Interviewer: Which surface of Penicillium thioredoxin does this 94-residue minibinder cover?

The target sequence: MPVKEITSMQDFNEALFTDGSVVVLDSWAKSSKPCEAIAPVMEELSEKFDHARFYKMDVGAVDDVAQELGISVTPTVLLFRDGLKITEVVGAHPKTIENAIHEALPSEIHGVGET

The starting binder: MSREEVEARVEELFERFARIIERDAGRRLTPIERKQLKLQFRKMAAVMADMVHSEPGVVDRLSRIALRIAKYHGASDDVARDIREIFEALAALA

The two are predicted to dock like this:
Amino acid sequence: MPVKEITSMQDFNEALFTDGSVVVLDSWAKSSKPCEAIAPVMEELSEKFDHARFYKMDVGAVDDVAQELGISVTPTVLLFRDGLKITEVVGAHPKTIENAIHEALPSEIHGVGET
Amino acid sequence: MSREEVEARVEELFERFARIIERDAGRRLTPIERKQLKLQFRKMAAVMADMVHSEPGVVDRLSRIALRIAKYHGASDDVARDIREIFEALAALA
């Protein structure tokens, strides 16, 4: 599935509380080489981890959300579940991002039935 | 209603939410679990305040998420009505 764009606080709030999925937010800035470097990685990960929901946000365009999240470095990839920040990866670190998603997902993937 | 009264009411609703979970699950939440639950509840309350007037389905959506959170902590579907009442009360504060 394509990475969806967050363009407002309303978009962000809806993303956080849609269905209990792990939410992966790529916070990025225009003309940032590190942000450009991880964009295709995020698209690949969105196909690999189709049980997670992937979003991207231009921190300059949605500065109220960026301020709420305390984003000072781009890229920063944040992971949420049910409105709670699970973790964040500061900087363009593809393997670290993938490992964080993998570790967040086993409970979400297995949550279809109560254990 | 003053800001202080709203904050007090939200805190009261959180305490009720936590008590419903503990009573139905038959256990107490740890301090870490309680802190995380409080953060989740406060964000859901903020989302309710931001969205309830423009998106009326948010009450039902947040109630279902809250039930999933409660079940993660060991509660059963039996608490669904009580949780819905809490989220309806949050909507009334908005």

Designer: Binder helices 2 and 3 cover a helical patch around target F17, a loop carrying target D82, and target L84 on the adjoining strand. All structures and outcomes here are computed, not measured.

Interviewer: What does binder mutation Q40R do?

Designer: Q40, in helix 2, hydrogen-bonds to the target's D82 backbone and rests against its L84. The variant ranks worse and has no reliable pose. Arginine may be too long to keep that bond.

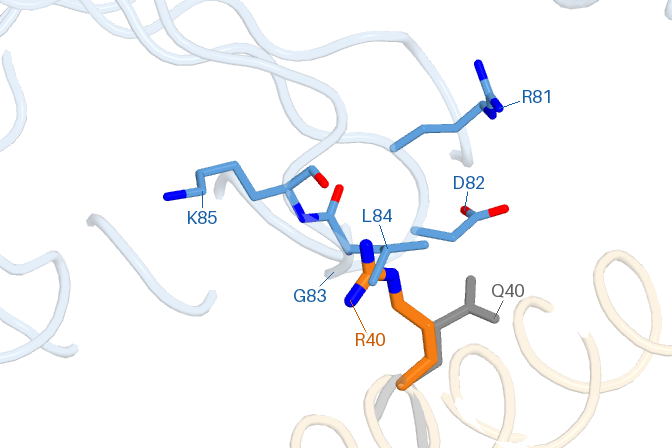
Q40R overlaid on the earlier pose near target D82 and L84, with the old side chain gray, the new orange and target residues blue. The close-ups each come from a single predicted structure, whose polar contacts are dashed; the text goes by what most predictions agree on, which may be fewer bonds.

Interviewer: What about Q40W, K43W, V47L and R68Y together?

Designer: Besides Q40's contacts, K43 touches target L16 and F17 and pairs with target E68, V47 meets target N13 and F17, and R68 pairs with target D82. This variant is predicted to bind far worse. Its placement is uncertain; added bulk and lost salt bridges could both contribute.

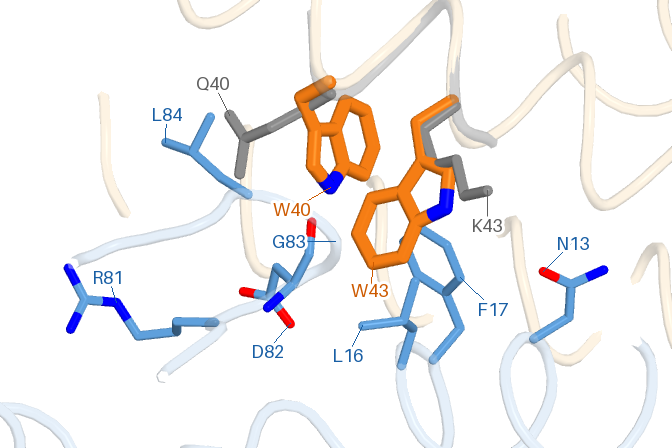
K43W and Q40W overlaid on the earlier pose near target F17, D82 and L84.

Interviewer: And Q40E, K43R, V47I and E55Q?

Designer: These alter the same helix 2 contacts, plus loop residue E55, which has no steady partner. The combination is inferior by the score. No dependable pose emerges, and no single mutation can be blamed.

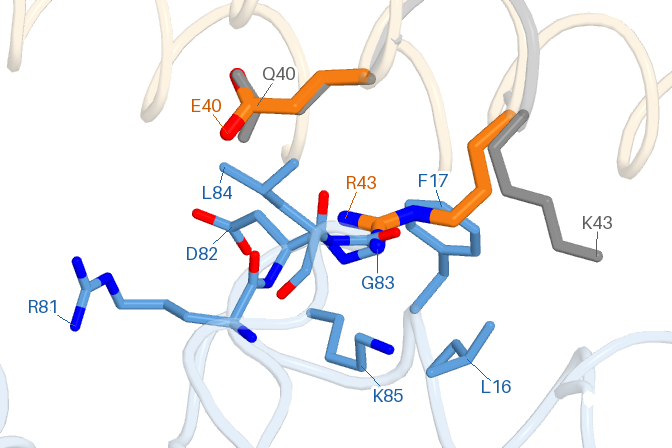
K43R and Q40E overlaid on the earlier pose near target F17, D82 and L84.

Interviewer: How does R81E on the binder fare?

Designer: Binder R81, in helix 4, has no lasting target contact. The variant ranks better and becomes the baseline. Glutamate finds no steady partner either, so contacts don't explain the gain.

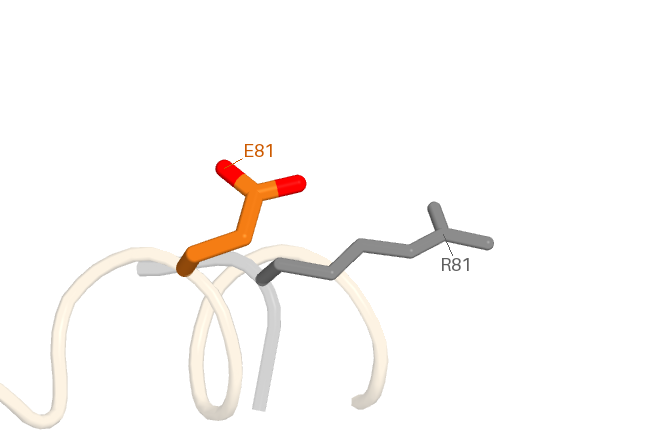
Binder R81E, with no target residue close enough to draw.

Interviewer: What about adding K43R alone?

Designer: In this baseline, K43 touches target N13, L16 and F17, with a hydrogen bond to that N13 and a salt bridge to target E68. The mutation is expected to enhance affinity and is kept. Arginine loses the N13 bond but retains the rest, reaches target F12 and hydrogen-bonds to the target's G83 backbone. Its broad, charged tip probably links these sites better.

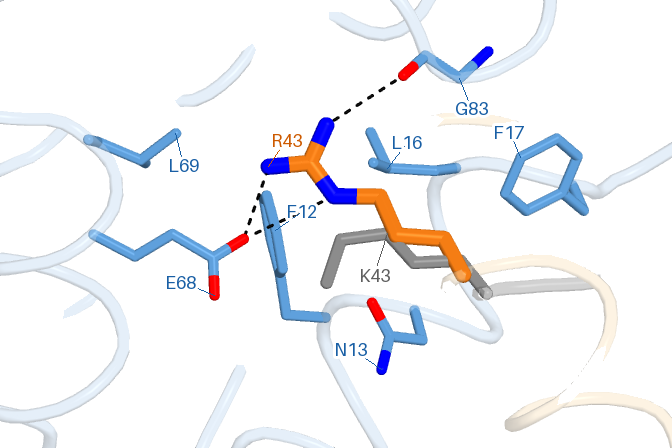
K43R among target F12, F17, E68 and G83.

Interviewer: And Q36L, R43M, D50G and R68Y?

Designer: Q36 touches target L84, D50 meets target Q10 near the like-charged target E14, and both arginines form salt bridges. The variant ranks far worse, without a trustworthy pose. Removing those bridges may hurt, and glycine could loosen helix 2.

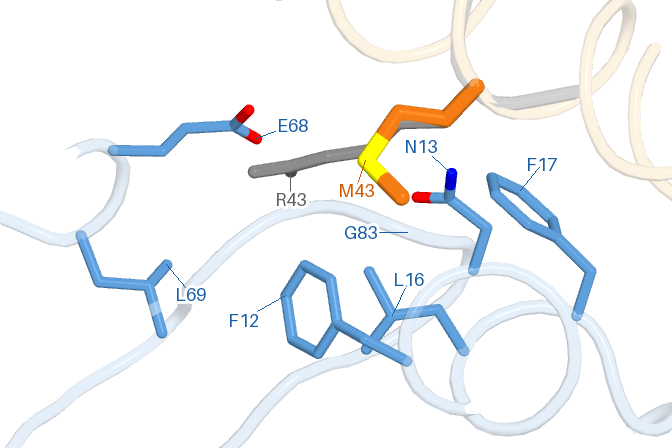
R43M overlaid on the earlier pose near target F17, E68 and G83.

Interviewer: What happens with R43N, M51Y, L62Y and R68T?

Designer: The arginines pair with target E68 and D82, while M51 touches target E14 and L62 target F17. Predicted binding is far worse. The pose is unresolved, though the lost positive charges are again plausible causes.

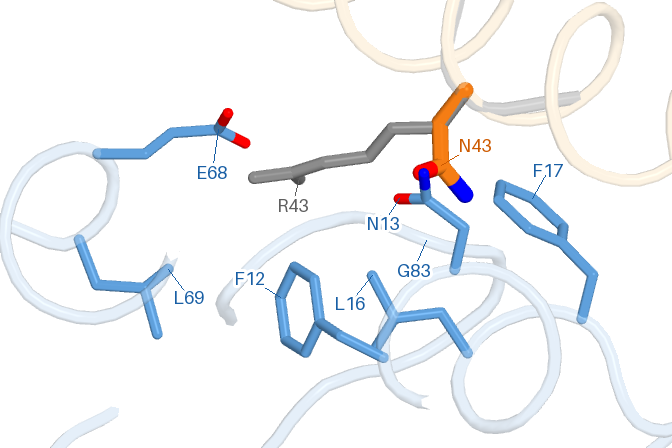
R43N overlaid on the earlier pose near target F17, E68 and G83.

Interviewer: What does S76T do?

Designer: S76 sits in a binder loop with no steady target contact. The ranking is about the same, and the baseline stays. Threonine also goes unpartnered, which probably explains why.

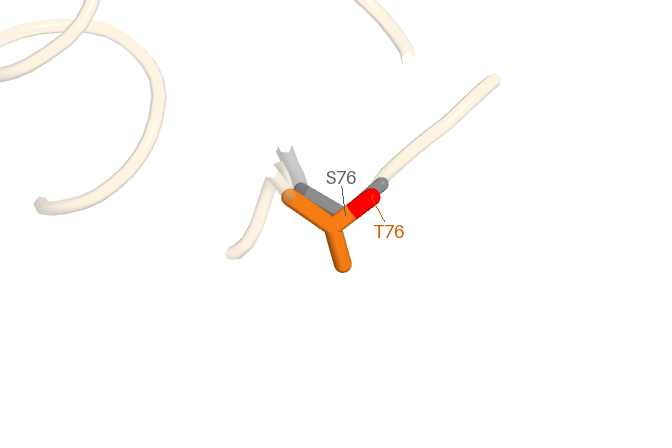
S76T, with no target residue close enough to draw.

Interviewer: And R43N alone?

Designer: R43 links the target's F17 patch, E68 and G83. Asparagine is far inferior by the score, so this mutation suffices for a large loss. No reliable pose results, but a short, neutral side chain presumably cannot span those sites.

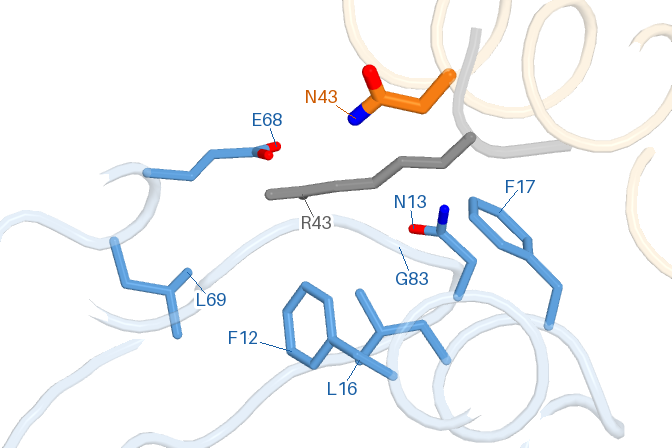
R43N near target F17, E68 and G83.

Interviewer: How about R68H?

Designer: R68, in helix 3, lies against target D82 in a salt bridge. The variant is predicted to bind far worse. Histidine hydrogen-bonds to that aspartate but, being shorter and mostly neutral, probably cannot replace the charge pairing.

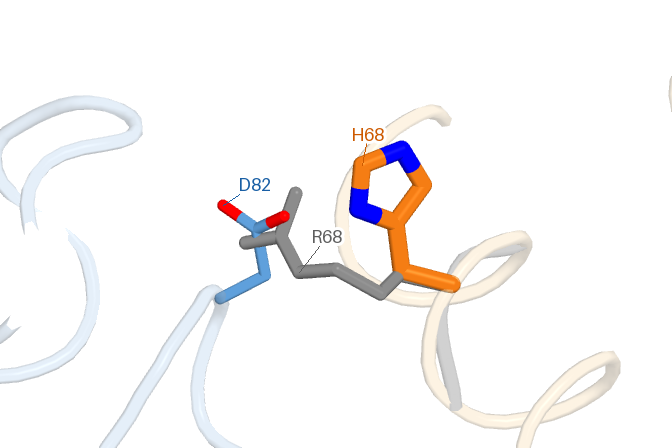
R68H beside target D82, with the old binder overlaid on the new pose.

Interviewer: What about M48A, M51K, V59A and Y72R?

Designer: Only M51 has a steady partner, target E14. The variant ranks better, and all four mutations enter the baseline. K51 still touches target E14, and R72 forms a salt bridge with target D82, although close to the positive target R81. Neither alanine makes steady contact. Elsewhere, binder R61 pairs with target E14 and I65 reaches target D19, while R43 leaves target F12 and N13. Extra positive charge plausibly suits this acidic surface, but no mutation is isolated.

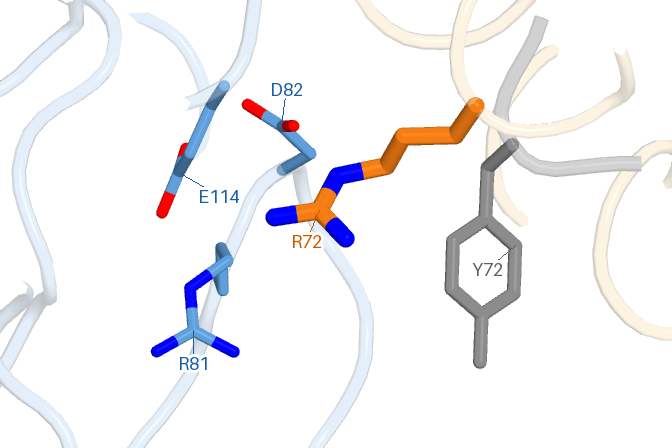
Y72R near target R81, D82 and E114.

Interviewer: And D50R?

Designer: D50, in helix 2, rests against target Q10. The mutation is expected to reduce affinity. Arginine keeps that contact without gaining a salt bridge, and binder V47 shifts from target F17 to E14, perhaps weakening the hydrophobic contact.

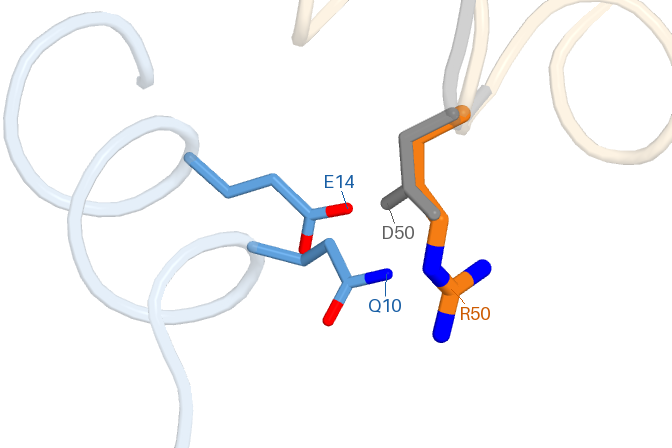
D50R near target Q10 and E14.

Interviewer: What happens with R43S?

Designer: R43 now touches the target's L16 and F17 and bonds to its E68 and G83. Serine ranks far worse. It hydrogen-bonds to target N13 and still meets F17, but apparently that cannot replace arginine's reach and charge.

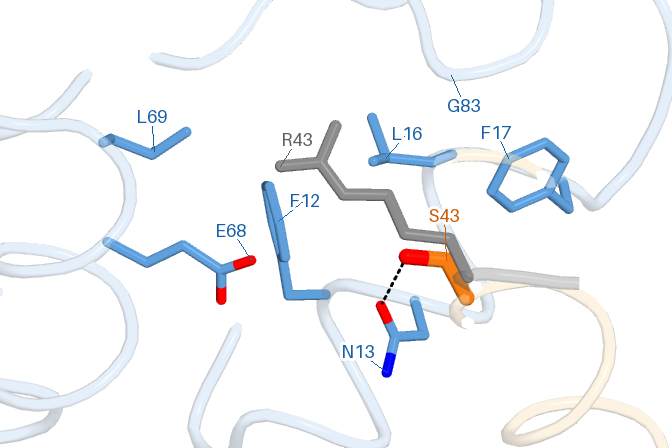
R43S among target N13, F17, E68 and G83.

Interviewer: How does Q40M fare?

Designer: Q40 still bonds to the target's D82 backbone and touches its L84. The variant is predicted to bind far worse. Methionine contacts target F17 and L84 but cannot donate that hydrogen bond, and binder R43 loses its bond to target G83. The glutamine amide likely helps position the binder against this loop.

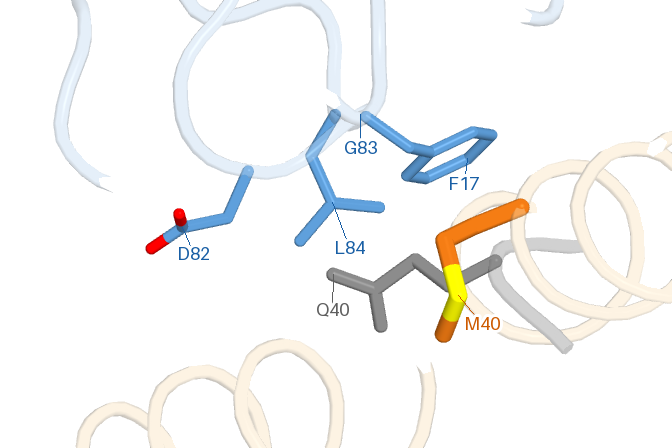
Q40M near target F17, D82, G83 and L84.

Interviewer: And L62F?

Designer: L62, in helix 3, only grazes target F17. The mutation is expected to reduce affinity sharply. The new ring lies against target F17, but binder V47 loses that contact and R61 loses its salt bridge to target E14. The bulk may displace its neighbours.

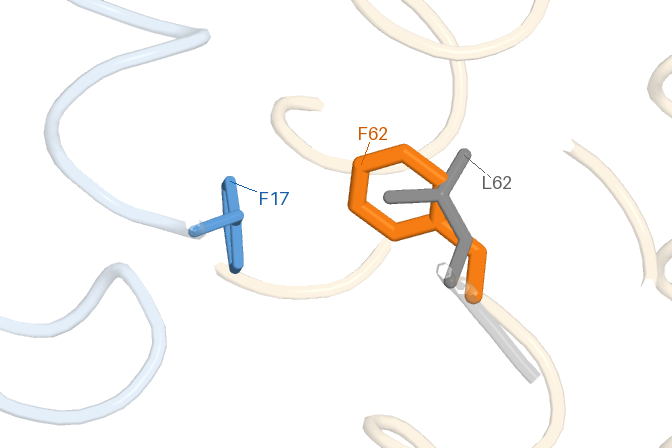
L62F beside target F17.

Interviewer: What does I69L do?

Designer: I69, also in helix 3, sits against target D82. Leucine is inferior by the score. It adds contact with target L84, but binder Q40's backbone bond moves from target D82 to G83, R43 loses its own bond there, and V47 leaves target F17. Different branching seems to unsettle the fit.

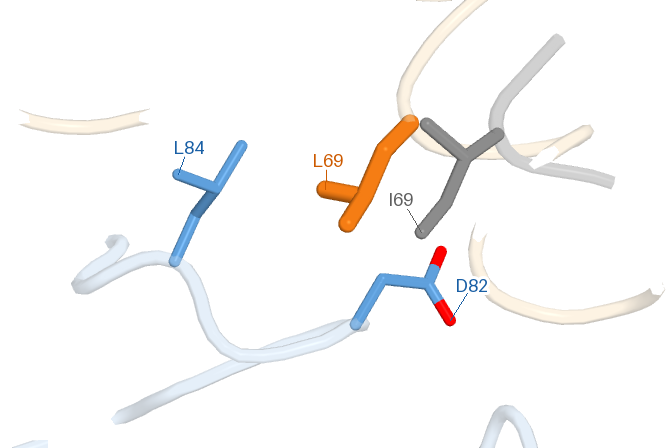
I69L near target D82 and L84.

Interviewer: How about A46S?

Designer: A46, in helix 2, just brushes target N13. Predicted binding is essentially unchanged, so alanine stays. Serine hydrogen-bonds to that asparagine, perhaps merely replacing a bond to water.

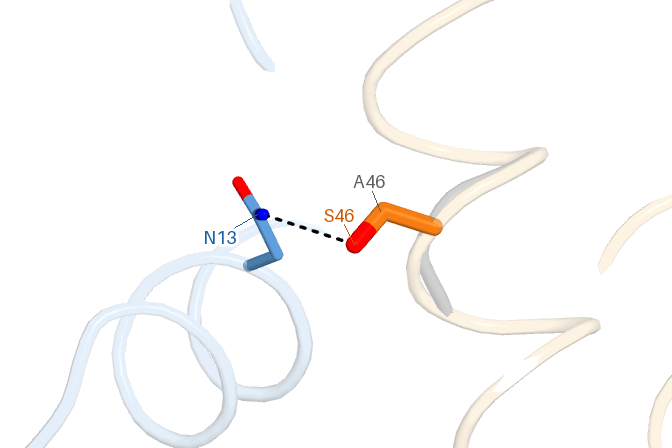
A46S beside target N13.

Interviewer: And D50T, R61K, L62Y and I65M?

Designer: D50 touches target Q10, R61 bonds to the target's E14 and F17 backbone, L62 skims target F17, and I65 meets target F17 and D19. The variant ranks far worse. T50 and K61 make only glancing contact, Y62 leans on target F17, and M65 keeps isoleucine's partners. Losing R61's bonds may matter, as may binder V47 leaving target F17, but the effects cannot be separated.

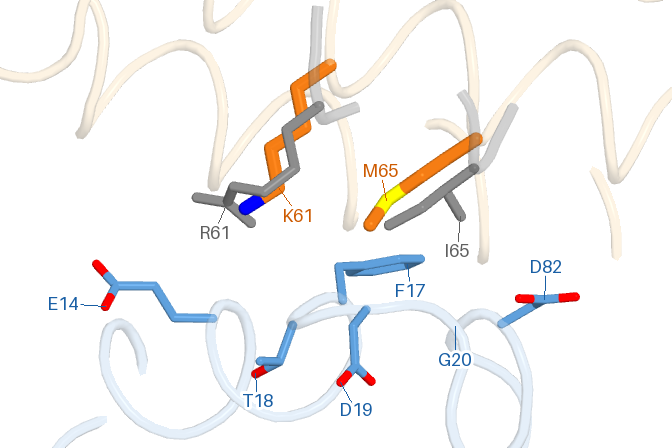
I65M and R61K near target E14, F17, T18 and D19.

Interviewer: Which design is best overall?

Designer: The one carrying K43R, M48A, M51K, V59A, Y72R and R81E, which ranks far better than the start and has a confidently predicted interface.

Its sequence: MSREEVEARVEELFERFARIIERDAGRRLTPIERKQLKLQFRRMAAVAADKVHSEPGVADRLSRIALRIAKRHGASDDVAEDIREIFEALAALA

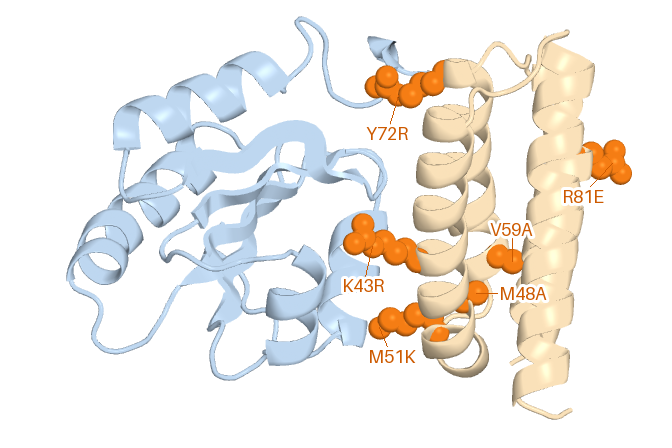
The final complex, with the target pale blue, the binder pale orange and side chains that differ from the start as orange spheres.

Interviewer: What does this target want from a binder?

Designer: The predictions favor arginine at binder position 43, reaching the target's E68 and G83 backbone, glutamine at 40 for its D82 backbone, and arginine at 68 for the D82 charge. Single mutations support each. Binder R61 and K51 near target E14, and R72 near target D82, also appear to fit, though that evidence comes from combined mutations.

Around target F17, the favored design keeps nonaromatic hydrophobic side chains, binder M44, V47 and I65, while binder Q36, L39 and Q40 cover target L84. The predictions argue against short or neutral replacements at binder 43 and 68, aromatic bulk at 62, leucine at 69 and arginine at 50. They favor preserving the salt bridges and backbone bonds over adding contacts that disturb them.